# Nanobody substitutions against Ignavibacteria diadenosine tetraphosphate hydrolase

The target is diadenosine tetraphosphate hydrolase from Ignavibacteria.

Target sequence: MSEYIFKDEIVFISNAFTIGQDWECPIPAFFILVPNRKIRTIDELTEEEASEYIFLVRKLRKGMKDILNIQDVYFFQNEDTKHNYHLWIFPRHSWMEPFGKEIKSVKPIMDYSIKEMMKENVLAEVRSCVQKMKLFMNNR

Starting nanobody, numbered sequentially rather than by an antibody scheme: QVQLVESGGGLVRTGGSLRLSCAASGSTSGPKIFKWYRQAPGLQREWIATILIDGRTNYASSVEGRFTGSRENEETVYLYLNNLEPEDTAVYYCEVLVWSELLTYWGQGTQVTVSS

Folding the sequences together gives this model.
């Protein structure tokens, strides 16, 4: 029973945004950025929020590259659910190659992670990535 | 389904104090961001405080120095209203963003009335 073990693996908190590890998938460095107030679509951000948003996305991506050695990511977001706005920052790891590339590979990879990767060594790697990124995001 | 219950409102004299509480029940465990709003008769709802996941708080300039927010635990927060004035009379609302649900919920509100 480890499907929600990442509910509190938070990387960064500001007045306007929270960034954390995906709470269901044990994929190291799979981050989600969430505005702290209720918005549905990105055009609802104020100018100040939009400036911080892009700053945080740039900083997060830099840390994923420089600290975690993640060379490729997917950024995506959907508006066709009842959920508040949230941005997925999905890492490409070498073990994902058998699933193919492009956005269509994401769902199979996520399903595989839930089914096959709920192991203590993987969970430890997830937490390690979170701790490294927490230090980076909060001290620069 | 998440239910937010505000409590602690009431009638107080000018200069008095109250503690409001907001409790979320039925929510998924995990990080929550709480906000306090108020709405006086005939006015727009006004943001007054945010209580972040880690307990840090932020305030609207209209209440800073007089109101204090705090977090007791994952599901419960407080708003301490000090040095109340008649202009603070309003229905006070709590809002919660439940991070693991990516959804926001509102309470029904609690009335605060400040008499001169």
């Amino acid at each position: 029973m480890s499907e929600y073990i990442f509910k509190d693996e938070i990387v960064f908190i500001s007045n306007a945004f929270t960034i954390g590890q995906d709470w269901e998938c044990p994929i190291p460095a799979f981050f989600i950025l969430v505005p702290n107030r209720k918005i549905r679509t990105i055009d609802e951000l104020t100018e100040e929020e939009a400036s911080e948003y892009i700053f945080l996305v740039r900083k997060l991506r830099k840390g994923m590259k420089d600290i975690l050695n993640i060379q490729d990511v997917y950024f995506f977001q959907n508006e066709d659910t009842k959920h508040n706005y949230h941005l997925w920052i999905f890492p490409r790891h070498s073990w994902m190659e058998p699933f193919g590339k492009e956005i269509k590979s994401v769902k199979p990879i996520m399903d595989y992670s839930i089914k096959e990767m709920m192991k203590e060594n993987v969970l430890a790697e997830v937490r390690s990535c979170v701790q490294k990124m927490k230090l980076f995001m909060n001290n620069r | 389904q998440v239910q937010l219950v505000e409590s602690g409102g009431g009638l107080v004299r000018t200069g008095g104090s109250l503690r409001l509480s907001c409790a979320a029940s039925g929510s998924t465990s995990g990080p929550k961001i709480f906000k306090w709003y108020r709405q006086a008769p005939g006015l727009q709802r006004e943001w007054i405080a945010t209580i972040l996941i880690d307990g840090r708080t932020n305030y609207a300039s209209s209440v800073e120095g007089r109101f204090t927010g705090s977090r007791e635990n994952e599901e419960t927060v407080y708003l301490y209203l000090n040095n109340l004035e008649p202009e603070d009379t309003a229905v006070y609302y709590c809002e919660v963003l439940v991070w693991s649900e990516l959804l926001t919920y509102w309470g029904q509100g609690t009335q605060v009335t400040v008499s001169s």

All structures described here, and every gain, loss or unchanged result, were computed rather than measured.

Variant 1. The nanobody received I53→L/E101→D/L102→M. In CDR2, I53 had rested against target I13 and T18. In CDR3, E101 had only grazed target H83, while L102 lay against V34, H83 and H86 and shared a backbone hydrogen bond with N84. The result was a predicted loss, so the starting design remained the baseline. D101 and M102 kept their predecessors' contacts, but L53 shifted to target F6 and I10. Leaving I13 and T18 may have been the cost, although no substitution was tested alone.

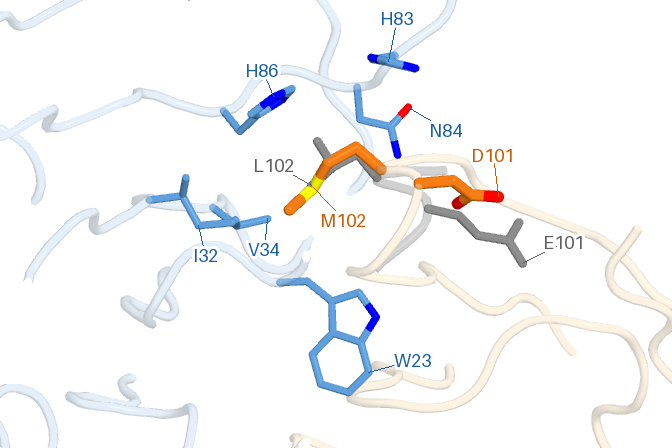
L102→M and E101→D near target V34, H83, N84 and H86, with old side chains gray, new ones orange and target residues blue. The close-ups each come from a single predicted structure, whose polar contacts are dashed; the text counts only contacts that most of the models share.

Variant 2. P31→S/I33→T/R56→M changed CDR1 and CDR2. P31 had touched target K7 and I10, I33 had met N36, and R56 had hydrogen-bonded to the backbone of I13. The variant was predicted to bind much more weakly and was dropped. It could not be placed reliably on the target, perhaps because it gave up nonpolar CDR1 surface and a hydrogen-bond donor together.

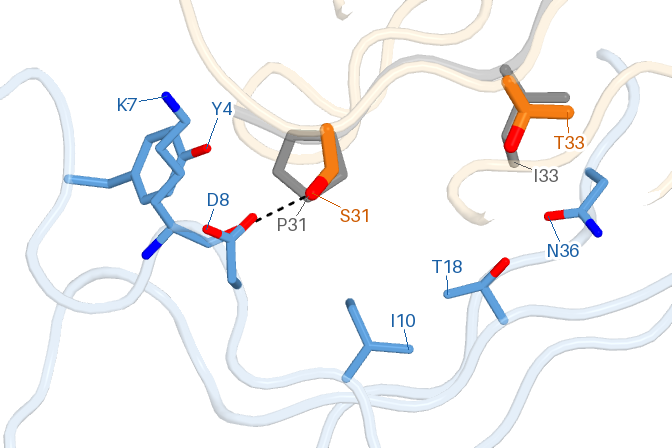
P31→S and I33→T with target K7, I10, T18 and N36.

Variant 3. V98→I/L103→E/T104→D fell within CDR3. V98 had no consistent partner, L103 lay against target K82 and H83, and T104 touched K38 and hydrogen-bonded to N84. Predicted binding was essentially unchanged, and the baseline stood. I98 still made no lasting contact, while E103 and D104 formed salt bridges with target K82 and K38, respectively. These charge pairs may merely have offset the lost H83 contact and N84 bond.

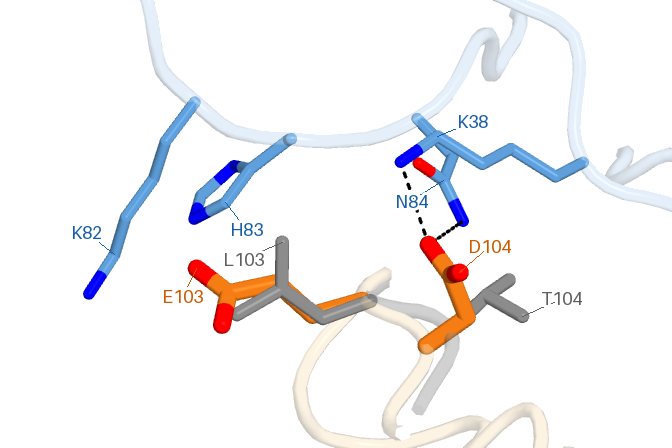
L103→E and T104→D beside target K38, K82, H83 and N84.

Variant 4. Before L52→Y/N58→T/L103→I, the nanobody's L52 had contacted target I13 and N15, N58 had hydrogen-bonded to N15, and L103 had touched K82 and H83. A predicted loss followed, leaving the baseline in place. Y52 added contact with target N36 and a bond to the N15 backbone, but T58 scarcely reached N15 and I103 lost K82. The tyrosine's additions apparently did not make up for changes elsewhere.

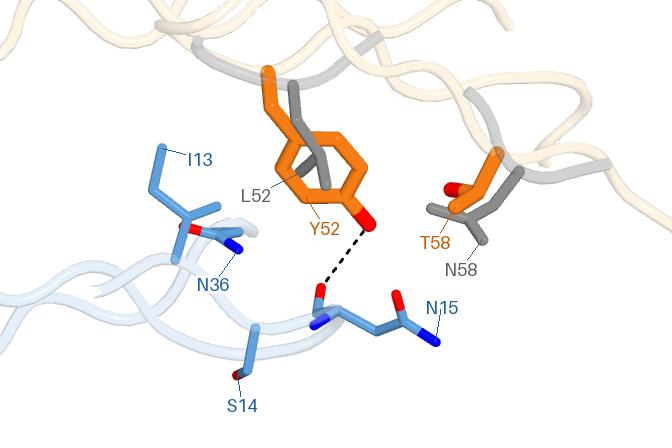
L52→Y and N58→T near target I13, S14, N15 and N36.

Variant 5. I53→Y/W99→L/L103→T included the CDR3 tryptophan that spread across target I10, T18, G20, W23 and V34. I53 had touched target I13 and T18, and L103 had touched K82 and H83. The predicted loss was large, and nothing was kept. No dependable binding mode emerged. Leucine probably could not cover the surface that the indole ring had, though the other substitutions may have contributed.

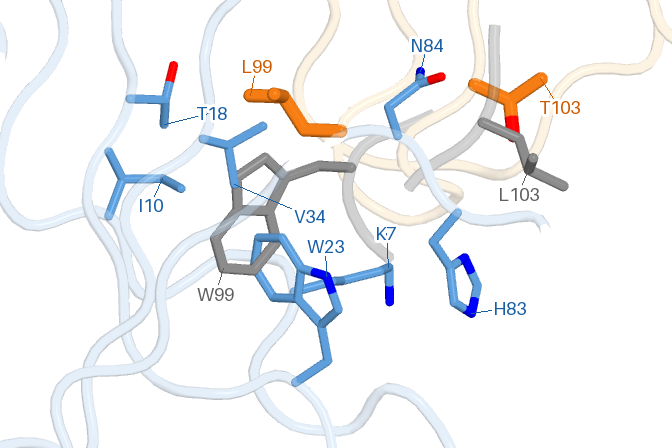
W99→L and L103→T with target I10, T18, W23, V34 and H83.

Variant 6. R56→Y/N58→T/E101→H replaced the residues that hydrogen-bonded to the target's I13 backbone and to N15, plus the glutamate at the fringe of H83. This variant was predicted to bind more weakly and was set aside. T58 preserved the N15 bond and H101 remained marginal, but Y56 had no steady partner. The missing arginine bond was the likeliest cause.

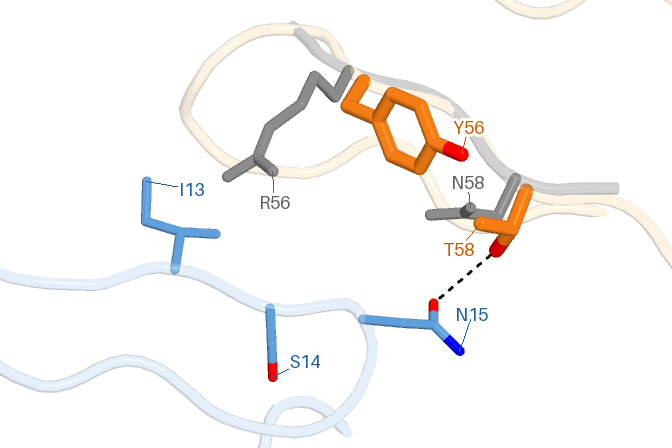
N58→T and R56→Y beside target I13, S14 and N15.

Variant 7. S100→L changed a small CDR3 residue that had touched only target W23. It produced a predicted gain and became the baseline. Leucine kept W23 and extended to target Y4 and K7, suggesting that a longer side chain could use surface beyond serine's reach. Elsewhere, nanobody T50 gained a hydrogen bond to target N15, while T104 lost its bond to N84.

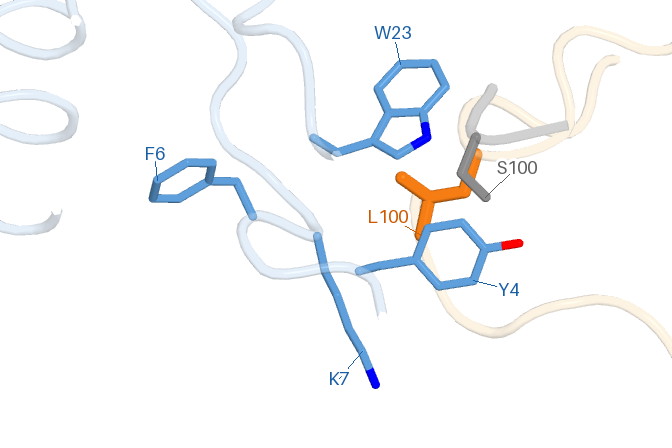
S100→L among target Y4, F6, K7 and W23.

Variant 8. N58→S/L100→Y/L102→G was made on the new baseline. N58 had touched target N15, L100 had touched Y4, K7 and W23, and L102 had lain against W23, V34, H83 and H86. Predicted binding fell sharply, and the variant was discarded. Y100 hydrogen-bonded to target E9, but S58 lost hold of N15, and G102 retained only backbone bonds to N84. Stripping the side chain from 102 probably left a largely nonpolar patch uncovered.

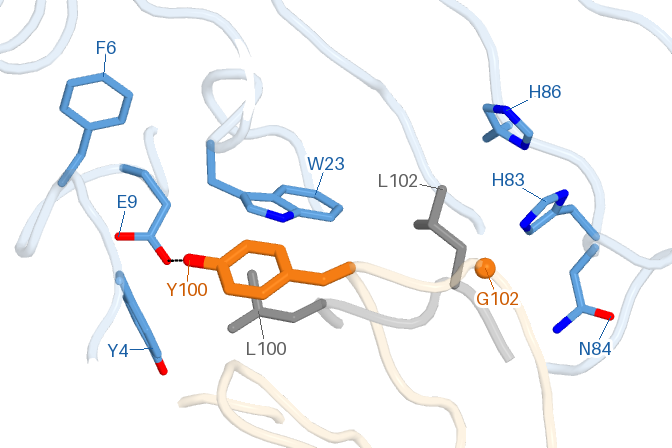
L102→G and L100→Y with target Y4, E9, W23, H83, N84 and H86.

Variant 9. W99→Y/L102→G/T104→D altered CDR3 where W99 covered the target from I10 and T18 to W23 and V34, L102 met W23, V34 and the histidines H83 and H86, and T104 touched K38. This was a large predicted loss, so the baseline held. The complex had no reliable arrangement. Glycine at 102 was again a suspect, since an empty site and a more flexible loop could both weaken the interface.

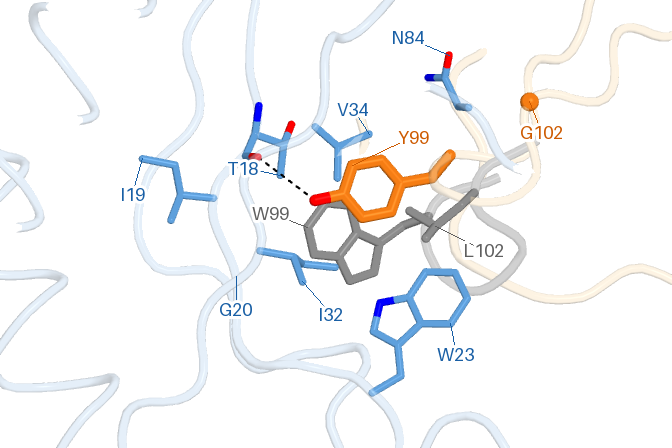
W99→Y and L102→G near target T18, G20, W23, V34 and N84.

Variant 10. W99→Y/L100→R/L102→F changed the CDR3 residues gathered around target W23. W99 had also covered target I10, T18, G20 and V34, L100 had reached Y4 and K7, and L102 had met V34, H83 and H86. The variant was predicted to bind more tightly, and all its substitutions were carried forward. Y99 hydrogen-bonded to the backbones of target G20 and I32, R100 formed a salt bridge with E9, and F102 added I32 to leucine's contacts. Fuller packing and a complementary charge may both have helped. Y99 was evidently tolerated here, which pointed toward its companions as the problem in variant 9.

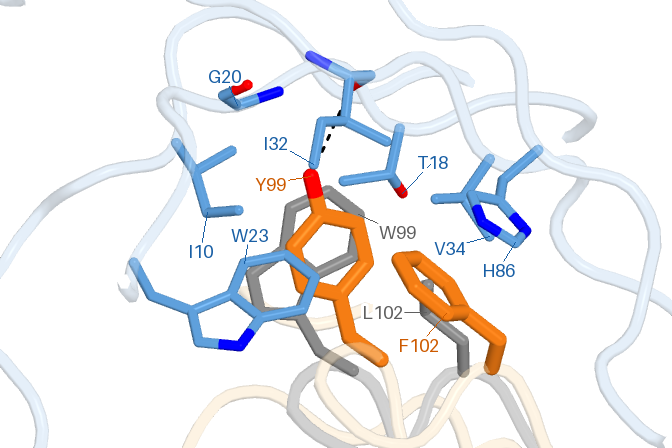
W99→Y and L102→F with target T18, G20, W23, I32, V34 and H86.

Variant 11. S29→T/R56→L/L97→F touched every CDR. S29 had contacted target Y4, R56 had bonded to the I13 backbone, and L97 had rested against N36 and R37. A large predicted loss left the baseline unchanged. T29 and L56 had no lasting contacts, and F97 moved to target V34 and N84. Nanobody K35 also lost its bond to the target's N36 backbone. The damage may have accumulated across these sites.

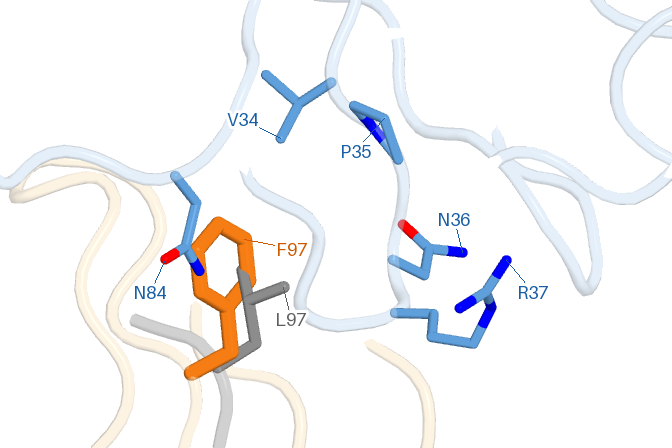
L97→F near target V34, N36, R37 and N84.

Variant 12. K35→R/Y99→W/T104→S returned tryptophan to 99 alongside two conservative substitutions. K35 had bonded to the target's N36 backbone, Y99 to the G20 and I32 backbones, and T104 had touched K38. The combination gave a predicted gain and became the baseline. R35 lay against target R37, W99 spanned E9, I10, T18, G20, I32 and V34, and S104 hydrogen-bonded to N84 while keeping K38. Nanobody R100 also gained a backbone hydrogen bond to target W23. The broader ring and the recovered N84 bond were plausible contributors, but could not be separated.

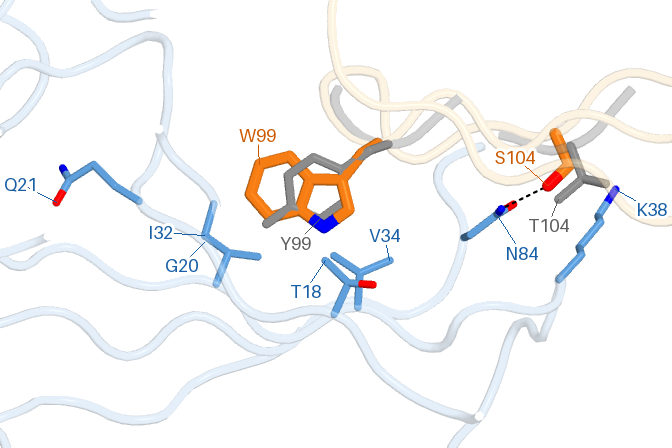
Y99→W and T104→S with target T18, G20, I32, V34, K38 and N84.

Variant 13. I33→Y replaced the CDR1 residue that sat against target N36. On its own, it was predicted to weaken binding greatly and was not retained. Y33 kept N36 and reached target T18, while nanobody L97 lost N36. The ring may have crowded its neighbors, though these modest contact changes did not explain the size of the loss.

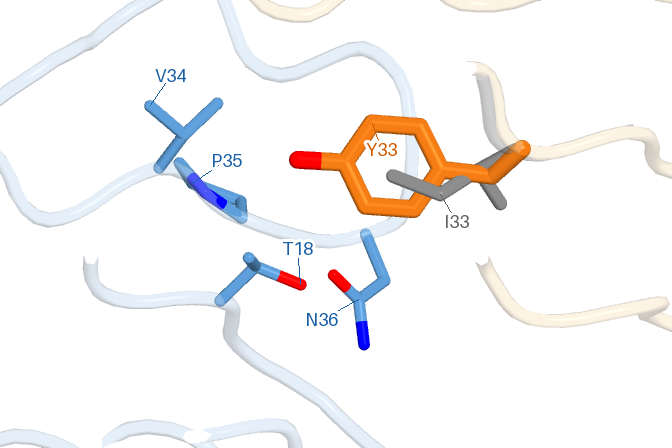
I33→Y beside target T18, V34, P35 and N36.

Variant 14. W99→K put a flexible, charged side chain where tryptophan had covered target E9, I10, T18, G20, I32 and V34. The predicted loss was large, and W99 stayed. The variant had no credible placement on the target. Even with target E9 nearby, lysine's narrow chain was probably a poor replacement for a flat ring on this mostly uncharged surface.

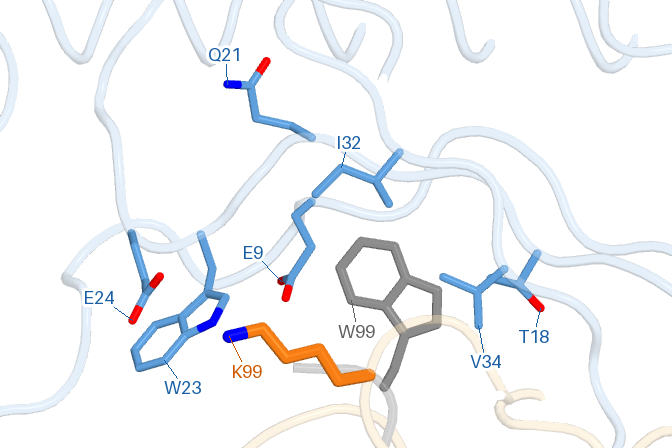
W99→K laid onto the earlier design's pose, with target E9, T18, W23, I32 and V34.

Variant 15. E95→W/F102→S/S104→H altered CDR3. E95 had only brushed target K38, F102 had covered I32, V34, H83 and H86, and S104 had touched K38 and bonded to N84. The variant was predicted to bind far more weakly and was dropped. W95 met target R37 and K38, and H104 kept serine's contacts. S102 hydrogen-bonded to target H86 but lost I32, V34 and H83, while R100 lost its bonds to F6 and W23. As with glycine, the result suggested that 102 needed nonpolar bulk.

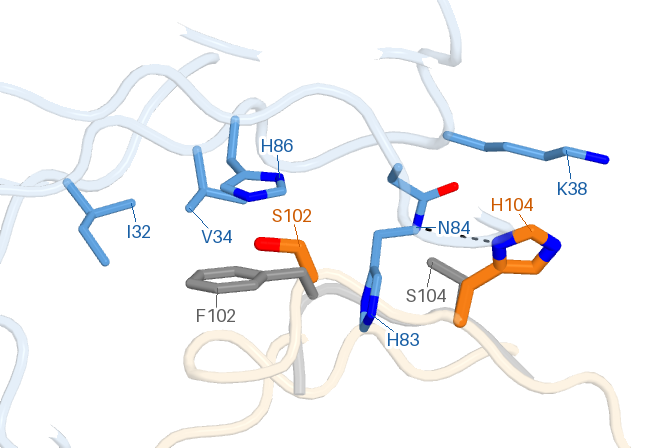
F102→S and S104→H near target I32, V34, K38, H83, N84 and H86.

Variant 16. T28→I/L52→F/W99→R changed residues in each CDR. T28 had touched target W23, L52 had touched I13 and N36, and W99 had filled the site between I10, T18, I32 and V34. There was no appreciable predicted change, and the baseline was kept. R99 contacted target I10 and T18 and hydrogen-bonded to the T18 and I32 backbones. F52 added target N15, I28 only skimmed Y4, and S104 lost K38 and N84. Arginine's flat, bond-donating tip may have served where lysine's did not, although F52 could have masked a cost.

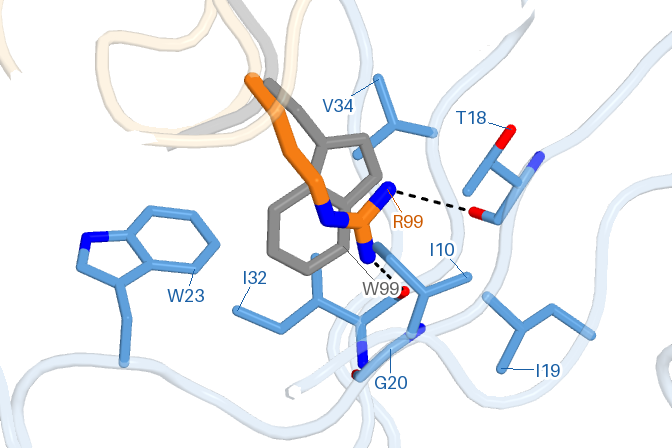
W99→R among target I10, T18, G20, I32 and V34.

Variant 17. W99→I placed a branched aliphatic residue where the ring had spanned target E9, I10, T18, G20, I32 and V34. It brought a predicted loss and was not kept. I99 touched only target T18, suggesting that hydrophobicity without reach was insufficient.

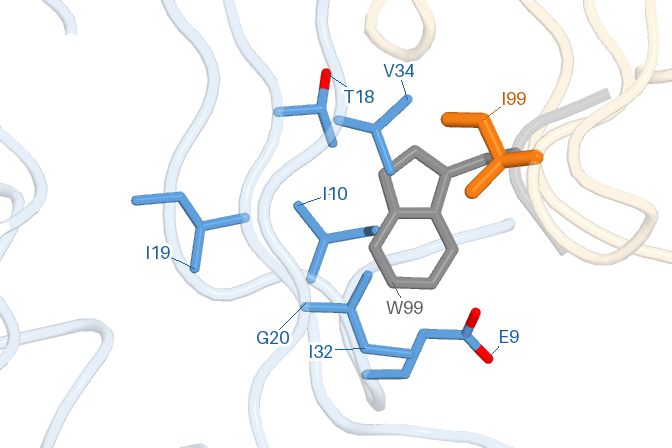
W99→I with target E9, I10, T18, G20, I32 and V34.

The best design overall was variant 12, which differed from the start by K35→R/S100→R/L102→F/T104→S. It had a confidently modelled interface and was predicted to bind much more tightly than the starting nanobody.

Final sequence: QVQLVESGGGLVRTGGSLRLSCAASGSTSGPKIFRWYRQAPGLQREWIATILIDGRTNYASSVEGRFTGSRENEETVYLYLNNLEPEDTAVYYCEVLVWREFLSYWGQGTQVTVSS

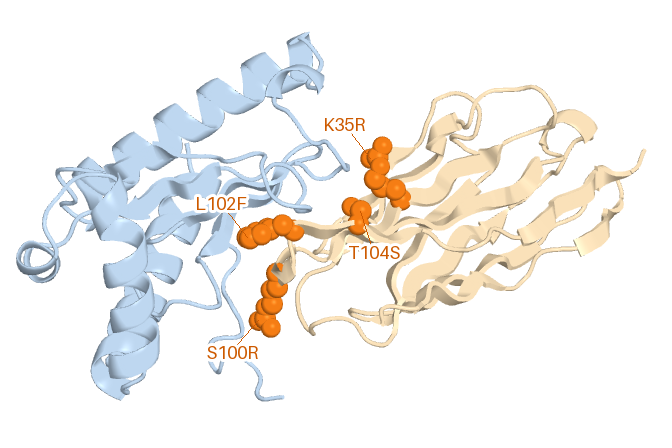
The final complex, with the target pale blue, the nanobody pale orange and side chains that differ from the start as orange spheres.

The predictions favored an interface carried by CDR3 positions 99, 100 and 102. Position 99 suited a large, flat side chain across target I10, T18, G20, I32 and V34. Tryptophan served in the best design, and tyrosine and arginine were workable in some combinations, apparently by bonding to the target backbone. Position 100 favored length, with leucine improving on serine beside target W23 and arginine reaching E9. Position 102 favored a bulky nonpolar residue, phenylalanine in the best design, against target I32, V34, H83 and H86, with its backbone bonded to N84.

Around that core, the predictions supported keeping nanobody I33 and L97 by target N36, I53 against I13 and T18, R56 bonded to the I13 backbone, N58 at N15 and a small hydroxyl residue at 104 near N84, though most of this evidence came from combined substitutions. The clearest things to avoid were lysine or isoleucine at 99 and tyrosine at 33, followed by leucine at 99 and glycine or serine at 102. Added salt bridges to target K38 and K82 brought no net predicted gain, and new hydrogen bonds did not rescue variants that left the site at 102 unfilled.